Scientist: An exposed tyrosine marks this site on dihydroneopterin aldolase, a folate synthesis enzyme. The target sequence is: MARDRIGDNVTSLDVVRESAANPERQPSYTVKIRDLVLNMFIGVHEFEKAKPQRVKVSVELTLDYPEEGIGNHYSRVFCYETFIGRIRMIAEAGHVLLVEGFAERICDLAFDDRRIRAVKVEVEKLDIFSDAAGVGTLIEKFRPQD

The starting design is an 84-residue helical minibinder: DDELLLAFHERLKKKYKGNLLVYLFLFYAFMIVASESPEEREEYRRKMREEFAQKSPPAQKLFEEMLAEFEEFEEELEEEEEEQ

Predicted structure:
């Protein structure tokens, strides 16, 4: 291992890779899903139970960056297709009471992938007020420490 | 092998187009293949079985079909691993 002898004896290389020695600076990357629009039943009001409304979902996922890099290795990427499909499953399964609850369930889906360190989810109802683009919540969660 | 995994994902998406359950299955299939720890792979297999066991009988039948295809794919992966 060519780097081990130089790295062990030269703290400047360890400083350059400070992110690896400092947990807060572990290499990471971000996957973004922006403005996914769903038609779904959501909300506490009776008129919201009567028909679906437009809900906009945005997700930002923070993942550990693989030591070997991603390159062209499909097994090393986050598959946003399956993630979006699972979000659609929640939306189609029945009436969702609160935007906060929907956002929390999306966070739970994200953490099923052990590579995910953090998730930020924004959920907005688009049809509630004619003079507002949307109303909703933004939730950010971090993977619990073991 | 990444080529085989991608082909498997595309084949199932095409075969079960319009059924969202395929994405639930593919999530688990991906995580099983991508996990390097036998313990992590077994945990994802357990979670997959538990989640589909709570679905309707038609969904459970669909799960068995996708699982049979995944097991065949896993044999292909083992064969390629042995050739290297």
């Amino acid at each position: 291992m060519a780097r081990d002898r130089i790295g062990d004896n030269v703290t400047s290389l360890d400083v350059v890779r400070e992110s690896a020695a400092n947990p807060e600076r572990q290499p990471s990357y971000t996957v973004k899903i922006r403005d996914l629009v769903l038609n779904m039943f959501i909300g506490v009001h009776e008129f919201e139970k009567a028909k679906p409304q437009r809900v906009k979902v945005s997700v930002e996922l923070t993942l550990d960056y693989p030591e070997e890099g991603i390159g062209n290795h499909y097994s090393r990427v986050f598959c946003y297709e399956t993630f979006i499909g699972r979000i659609r499953m929640i939306a189609e399964a029945g009436h969702v009471l609160l935007v906060e609850g929907f956002a929390e369930r999306i966070c739970d889906l994200a953490f099923d992938d052990r590579r995910i360190r953090a998730v930020k989810v924004e959920v907005e109802k688009l049809d509630i007020f004619s003079d507002a683009a949307g109303v909703g919540t933004l939730i950010e969660k971090f993977r619990p420490q073991d | 092998d990444d080529e085989l995994l991608l082909a498997f994902h595309e084949r199932l998406k095409k075969k079960y187009k319009g059924n969202l359950l395929v994405y639930l299955f593919l999530f688990y299939a991906f995580m099983i293949v991508a996990s390097e720890s036998p313990e992590e792979r077994e945990e994802y297999r357990r979670k997959m079985r538990e989640e589909f066991a709570q679905k309707s009988p038609p969904a459970q039948k669909l799960f068995e079909e996708m699982l049979a295809e995944f097991e065949e794919f896993e044999e292909e992966l083992e064969e390629e691993e042995e050739e290297q």

How should I read the outcomes?

Colleague: Both the structures and the binding changes are computed rather than measured, and come from a prediction model's assessment of each interface. Each trial edits the best binder so far, the template, and is compared with it.

Scientist: What happens with Y23F and Y44N?

Colleague: Computed binding goes down sharply. In the template, binder Y23 on helix 2 lies against target E81, T82 and G85, while binder Y44 on helix 3 hydrogen-bonds to the backbone of target D112 and R114. The variant has no reliable placement, and neither edit can be singled out.

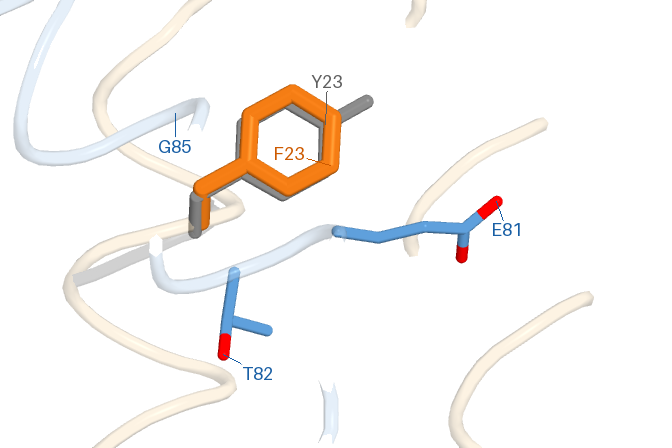
Y23F near target E81, T82 and G85, with the old side chain gray, the new one orange and target residues blue. Here and below, any dashes link polar atoms that lie close in one sampled model; some don't hold up in repeat predictions, and the text doesn't count them.

Scientist: And L20E with M31K?

Colleague: A large predicted loss. These helix 2 positions originally rest on the target, L20 against its R88, M89 and E92, and M31 against its D113. Charges may suit those packing roles poorly, though the new binding geometry is uncertain.

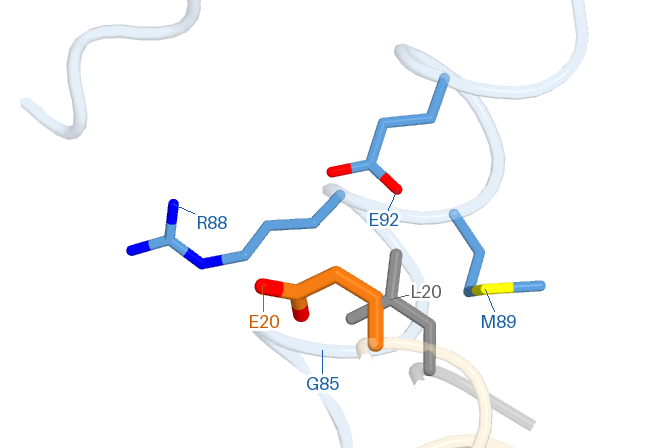
L20E beside target G85, R88, M89 and E92.

Scientist: What does E43T do, in helix 3?

Colleague: Predicted affinity is about unchanged, so the template stays. The glutamate only grazes target R114 and threonine makes no lasting contact, which suggests a peripheral position.

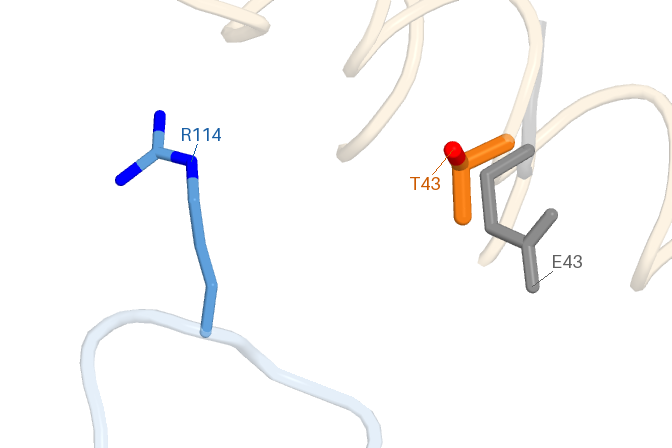
E43T beside target R114.

Scientist: How about M31Y?

Colleague: Predicted binding is much weaker, and the model cannot place the binder with confidence. A rigid aromatic ring may not fit where flexible methionine meets target D113.

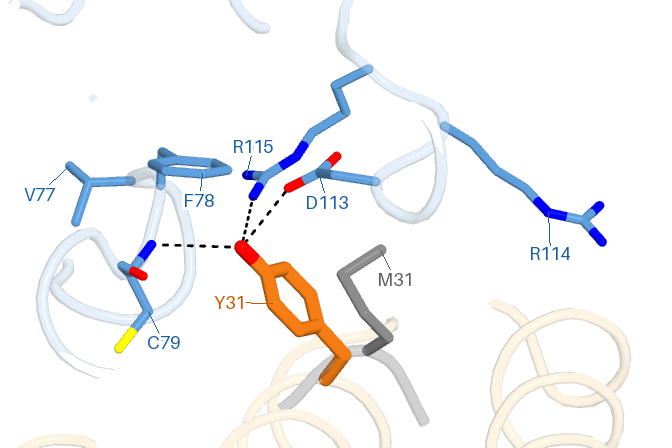
M31Y among target V77, F78, C79, D113, R114 and R115.

Scientist: What about H9F with Y23R?

Colleague: The predicted effect is strongly negative, with no dependable structure. Phenylalanine cannot reproduce the hydrogen bond from H9, on binder helix 1, to target Y74, and arginine removes the ring lying over target G85. Either could matter.

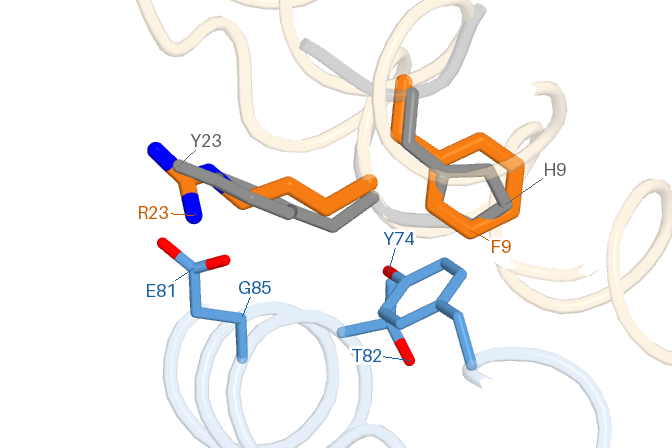
Y23R and H9F laid onto the earlier design's pose, with target Y74, E81, T82 and G85.

Scientist: And F27W, in helix 2?

Colleague: Predicted affinity is lower. Tryptophan keeps target R86 and D112 and trades D113 for T82, while binder Y44 loses its hold on target R114. The larger ring may shift the neighbouring interface.

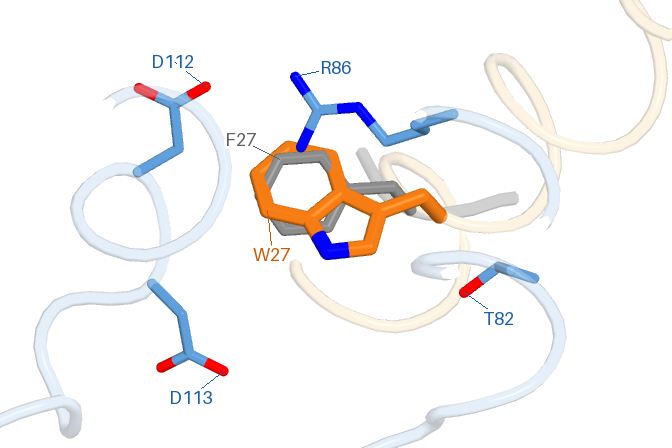
F27W with target T82, R86, D112 and D113.

Scientist: What comes of L5F, in helix 1?

Colleague: Computed binding stays about level, and the edit is dropped. Leucine touches target Y74 and S75, phenylalanine only Y74. Nearby, binder D2 trades a hydrogen bond to target H73 for one to the Y74 backbone, so changes may offset each other.

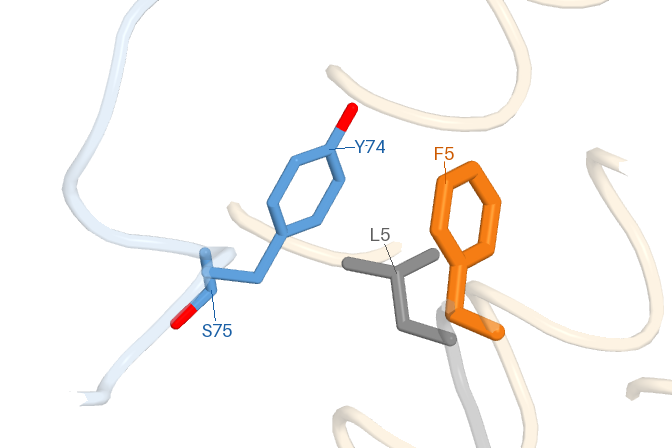
L5F beside target Y74 and S75.

Scientist: How does F30H fare, in helix 2?

Colleague: Computed binding goes up, and this becomes the template. Histidine preserves phenylalanine's packing against target Y74 and S75 and adds hydrogen bonds to the backbone of S75 and V77. A polar ring plausibly suits this accessible stretch of backbone.

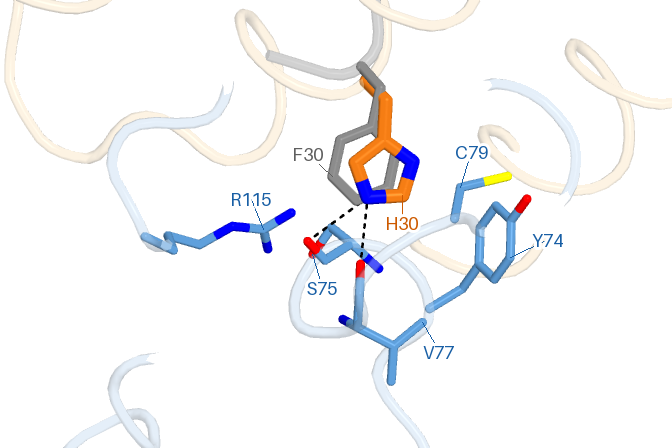
F30H with target Y74, S75, V77, C79 and R115.

Scientist: What about Y23F, L24F, F27Y and E40D together?

Colleague: Predicted affinity is far lower. The edits alter helix 2's packing face, including binder L24 against target M89, and shorten binder E40 beside target R114. Without a trustworthy placement, the cause stays unresolved.

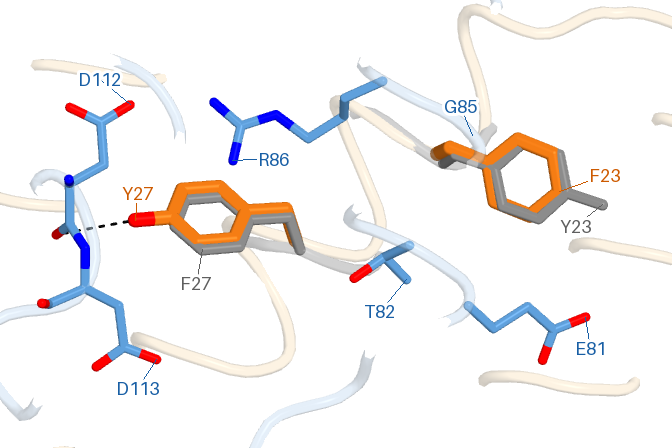
F27Y and Y23F with target E81, T82, G85, R86, D112 and D113.

Scientist: And L21V with A34G, both in helix 2?

Colleague: A predicted gain, and both are carried forward. Binder position 21 just brushes target M89 either way. Binder A34 skims target S75 and R115, whereas G34 hydrogen-bonds through its backbone to target R114, perhaps by approaching more closely, though neither edit is isolated. Binder H30 gains target C79 but loses its bonds to S75 and V77, so those appear dispensable here.

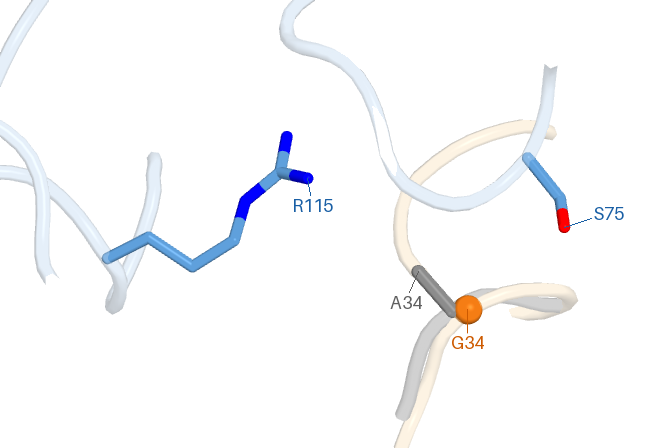
A34G beside target S75 and R115.

Scientist: What do H9K and E80A do?

Colleague: Computed binding goes down steeply. Binder H9 hydrogen-bonds to target Y74 and E81 in this template, while lysine keeps only Y74. Binder D2 also loses its bond to target H73, and position 80, on binder helix 4, stays clear of the target. These modest changes don't explain so large a drop.

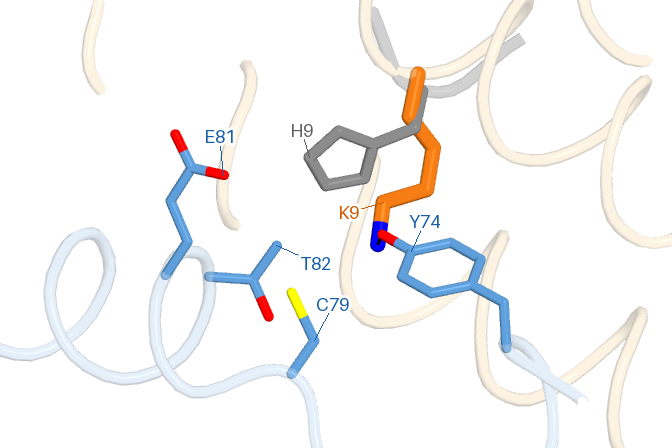
H9K with target Y74, C79, E81 and T82.

Scientist: How about L6Y with K55R?

Colleague: The predicted effect is neutral, and neither is kept. Leucine and tyrosine at binder position 6 both lean on target Y74, and the binder's loop residue 55 gives up only a glancing touch on target M89.

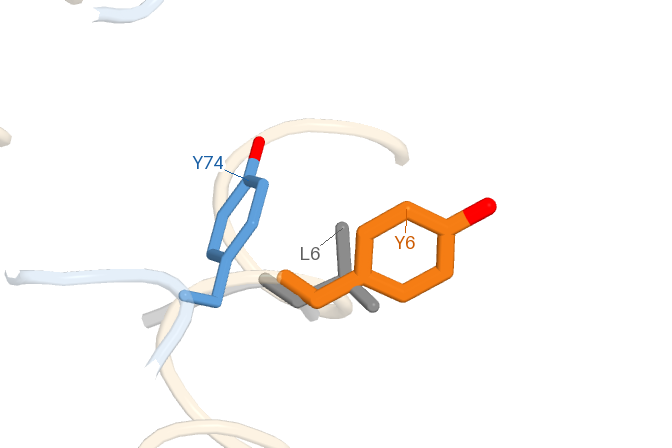
L6Y beside target Y74.

Scientist: And D2N with E40D?

Colleague: Predicted binding is weaker. Binder D2 hydrogen-bonds to target H73 and S75, whereas asparagine bonds to the N72 backbone instead. Either acid at binder position 40 forms a salt bridge with target R114. That points toward D2N without isolating it.

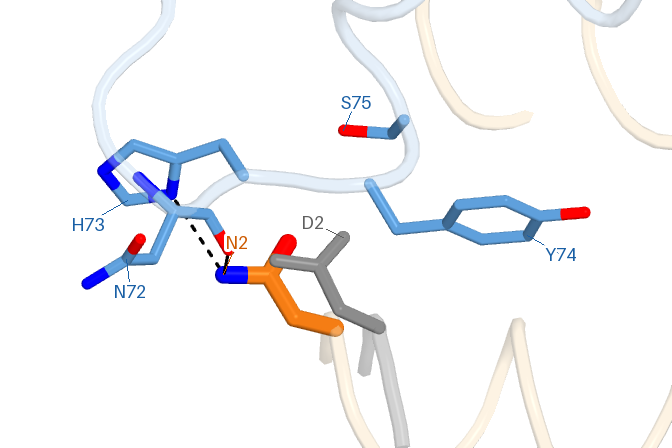
D2N with target N72, H73, Y74 and S75.

Scientist: What happens with H9K, Y28F, M31L and P58E?

Colleague: Predicted affinity is higher, and all four enter the template. Binder K9 both bonds to and rests against target Y74. Binder F28 reaches target D112, where tyrosine made no steady contact, L31 keeps methionine's contact with target D113, and E58 stays off the interface. Binder F27 also gains target F78 and T82 while leaving D113. Helix 2 may sit more snugly, but no single edit earns the credit. H9K has now accompanied both a predicted loss and a predicted gain.

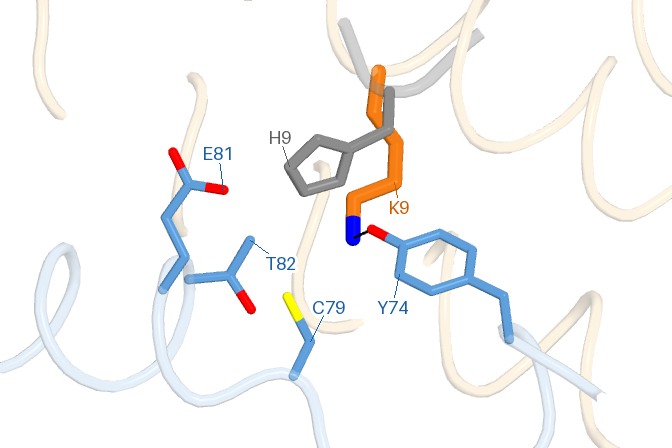
H9K beside target Y74, C79, E81 and T82.

Scientist: What about D1S and E80A?

Colleague: Computed binding hardly moves, so the template stands. Neither position engages the target before or after, which suggests E80A alone is harmless in this background.

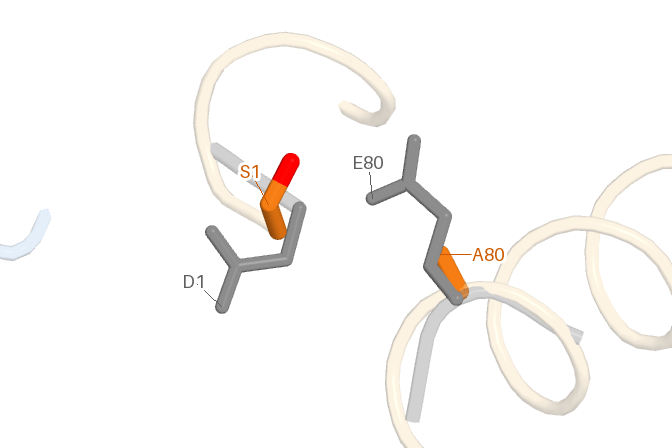
D1S and E80A, with no target residue close enough to draw.

Scientist: And L24W with Y44D?

Colleague: The predicted loss is large. Tryptophan extends leucine's contacts with target R86 and M89 to I90 and L109, while aspartate replaces tyrosine's packing and backbone bond at target R114 with a salt bridge. However, binder Y23 loses target E81, and binder F27 loses target F78 and T82. The new contacts may come at the expense of helix 2's fit.

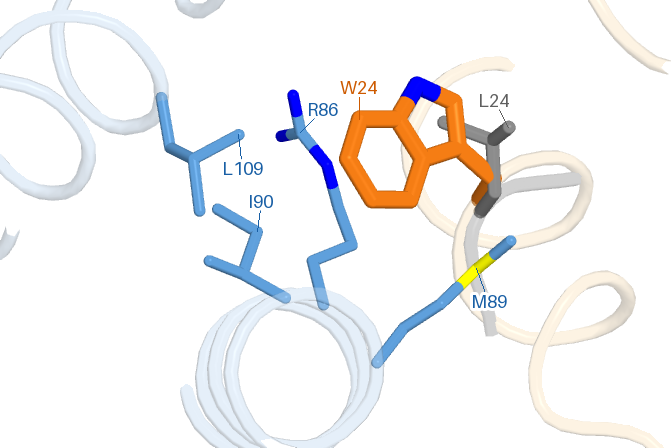
L24W with target R86, M89, I90 and L109.

Scientist: What does the loop edit E36D do?

Colleague: Predicted affinity is much the same, and the edit isn't kept. The shorter acid loses a salt bridge to target R76 and remains near the like-charged target E68, so that bridge probably contributes little.

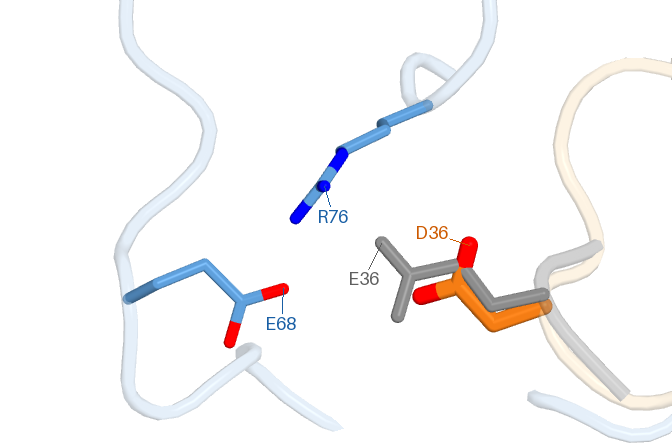
E36D with target E68 and R76.

Scientist: Which design comes out best overall?

Colleague: The one carrying H9K, L21V, Y28F, F30H, M31L, A34G and P58E. Its interface is confidently modelled, and its predicted binding is far stronger than the starting design's: DDELLLAFKERLKKKYKGNLVVYLFLFFAHLIVGSESPEEREEYRRKMREEFAQKSPEAQKLFEEMLAEFEEFEEELEEEEEEQ

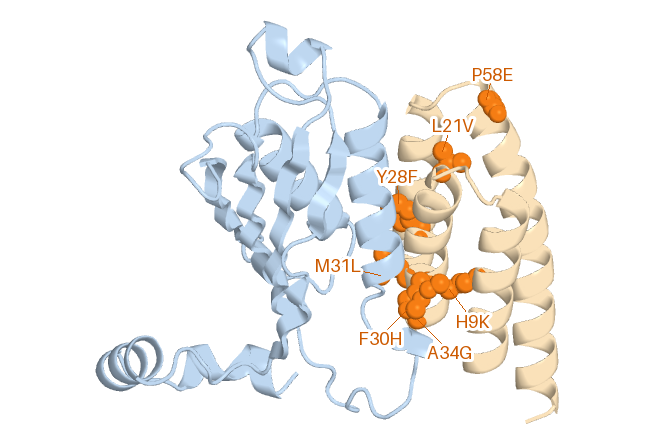
The final complex, target pale blue and binder pale orange, with side chains that differ from the start as orange spheres.

Scientist: So what does this target want from a binder?

Colleague: The predictions favor surrounding target Y74 with binder helix 1: aspartate at 2 for hydrogen bonds, leucine or an aromatic at 5 and 6, and a hydrogen-bonding side chain at 9, with K13 pairing with target E81. Binder helix 2 carries the central packing through L20, Y23, L24, F27, F28 and L31. Histidine at 30, facing the target backbone, is the only edit with a predicted gain on its own, and glycine at 34 may help. On binder helix 3, Y44 and an acid at 40 meet target R114.

They disfavor larger rings at binder positions 27 and 31. Charges at 20 and 31, aromatics at 24, and replacements of D2, Y23 or Y44 also look risky, although that evidence comes only from combined edits. Even at this highly charged site, the predictions favor closely fitting, mostly uncharged side chains in the middle of the interface over extra bulk or charge.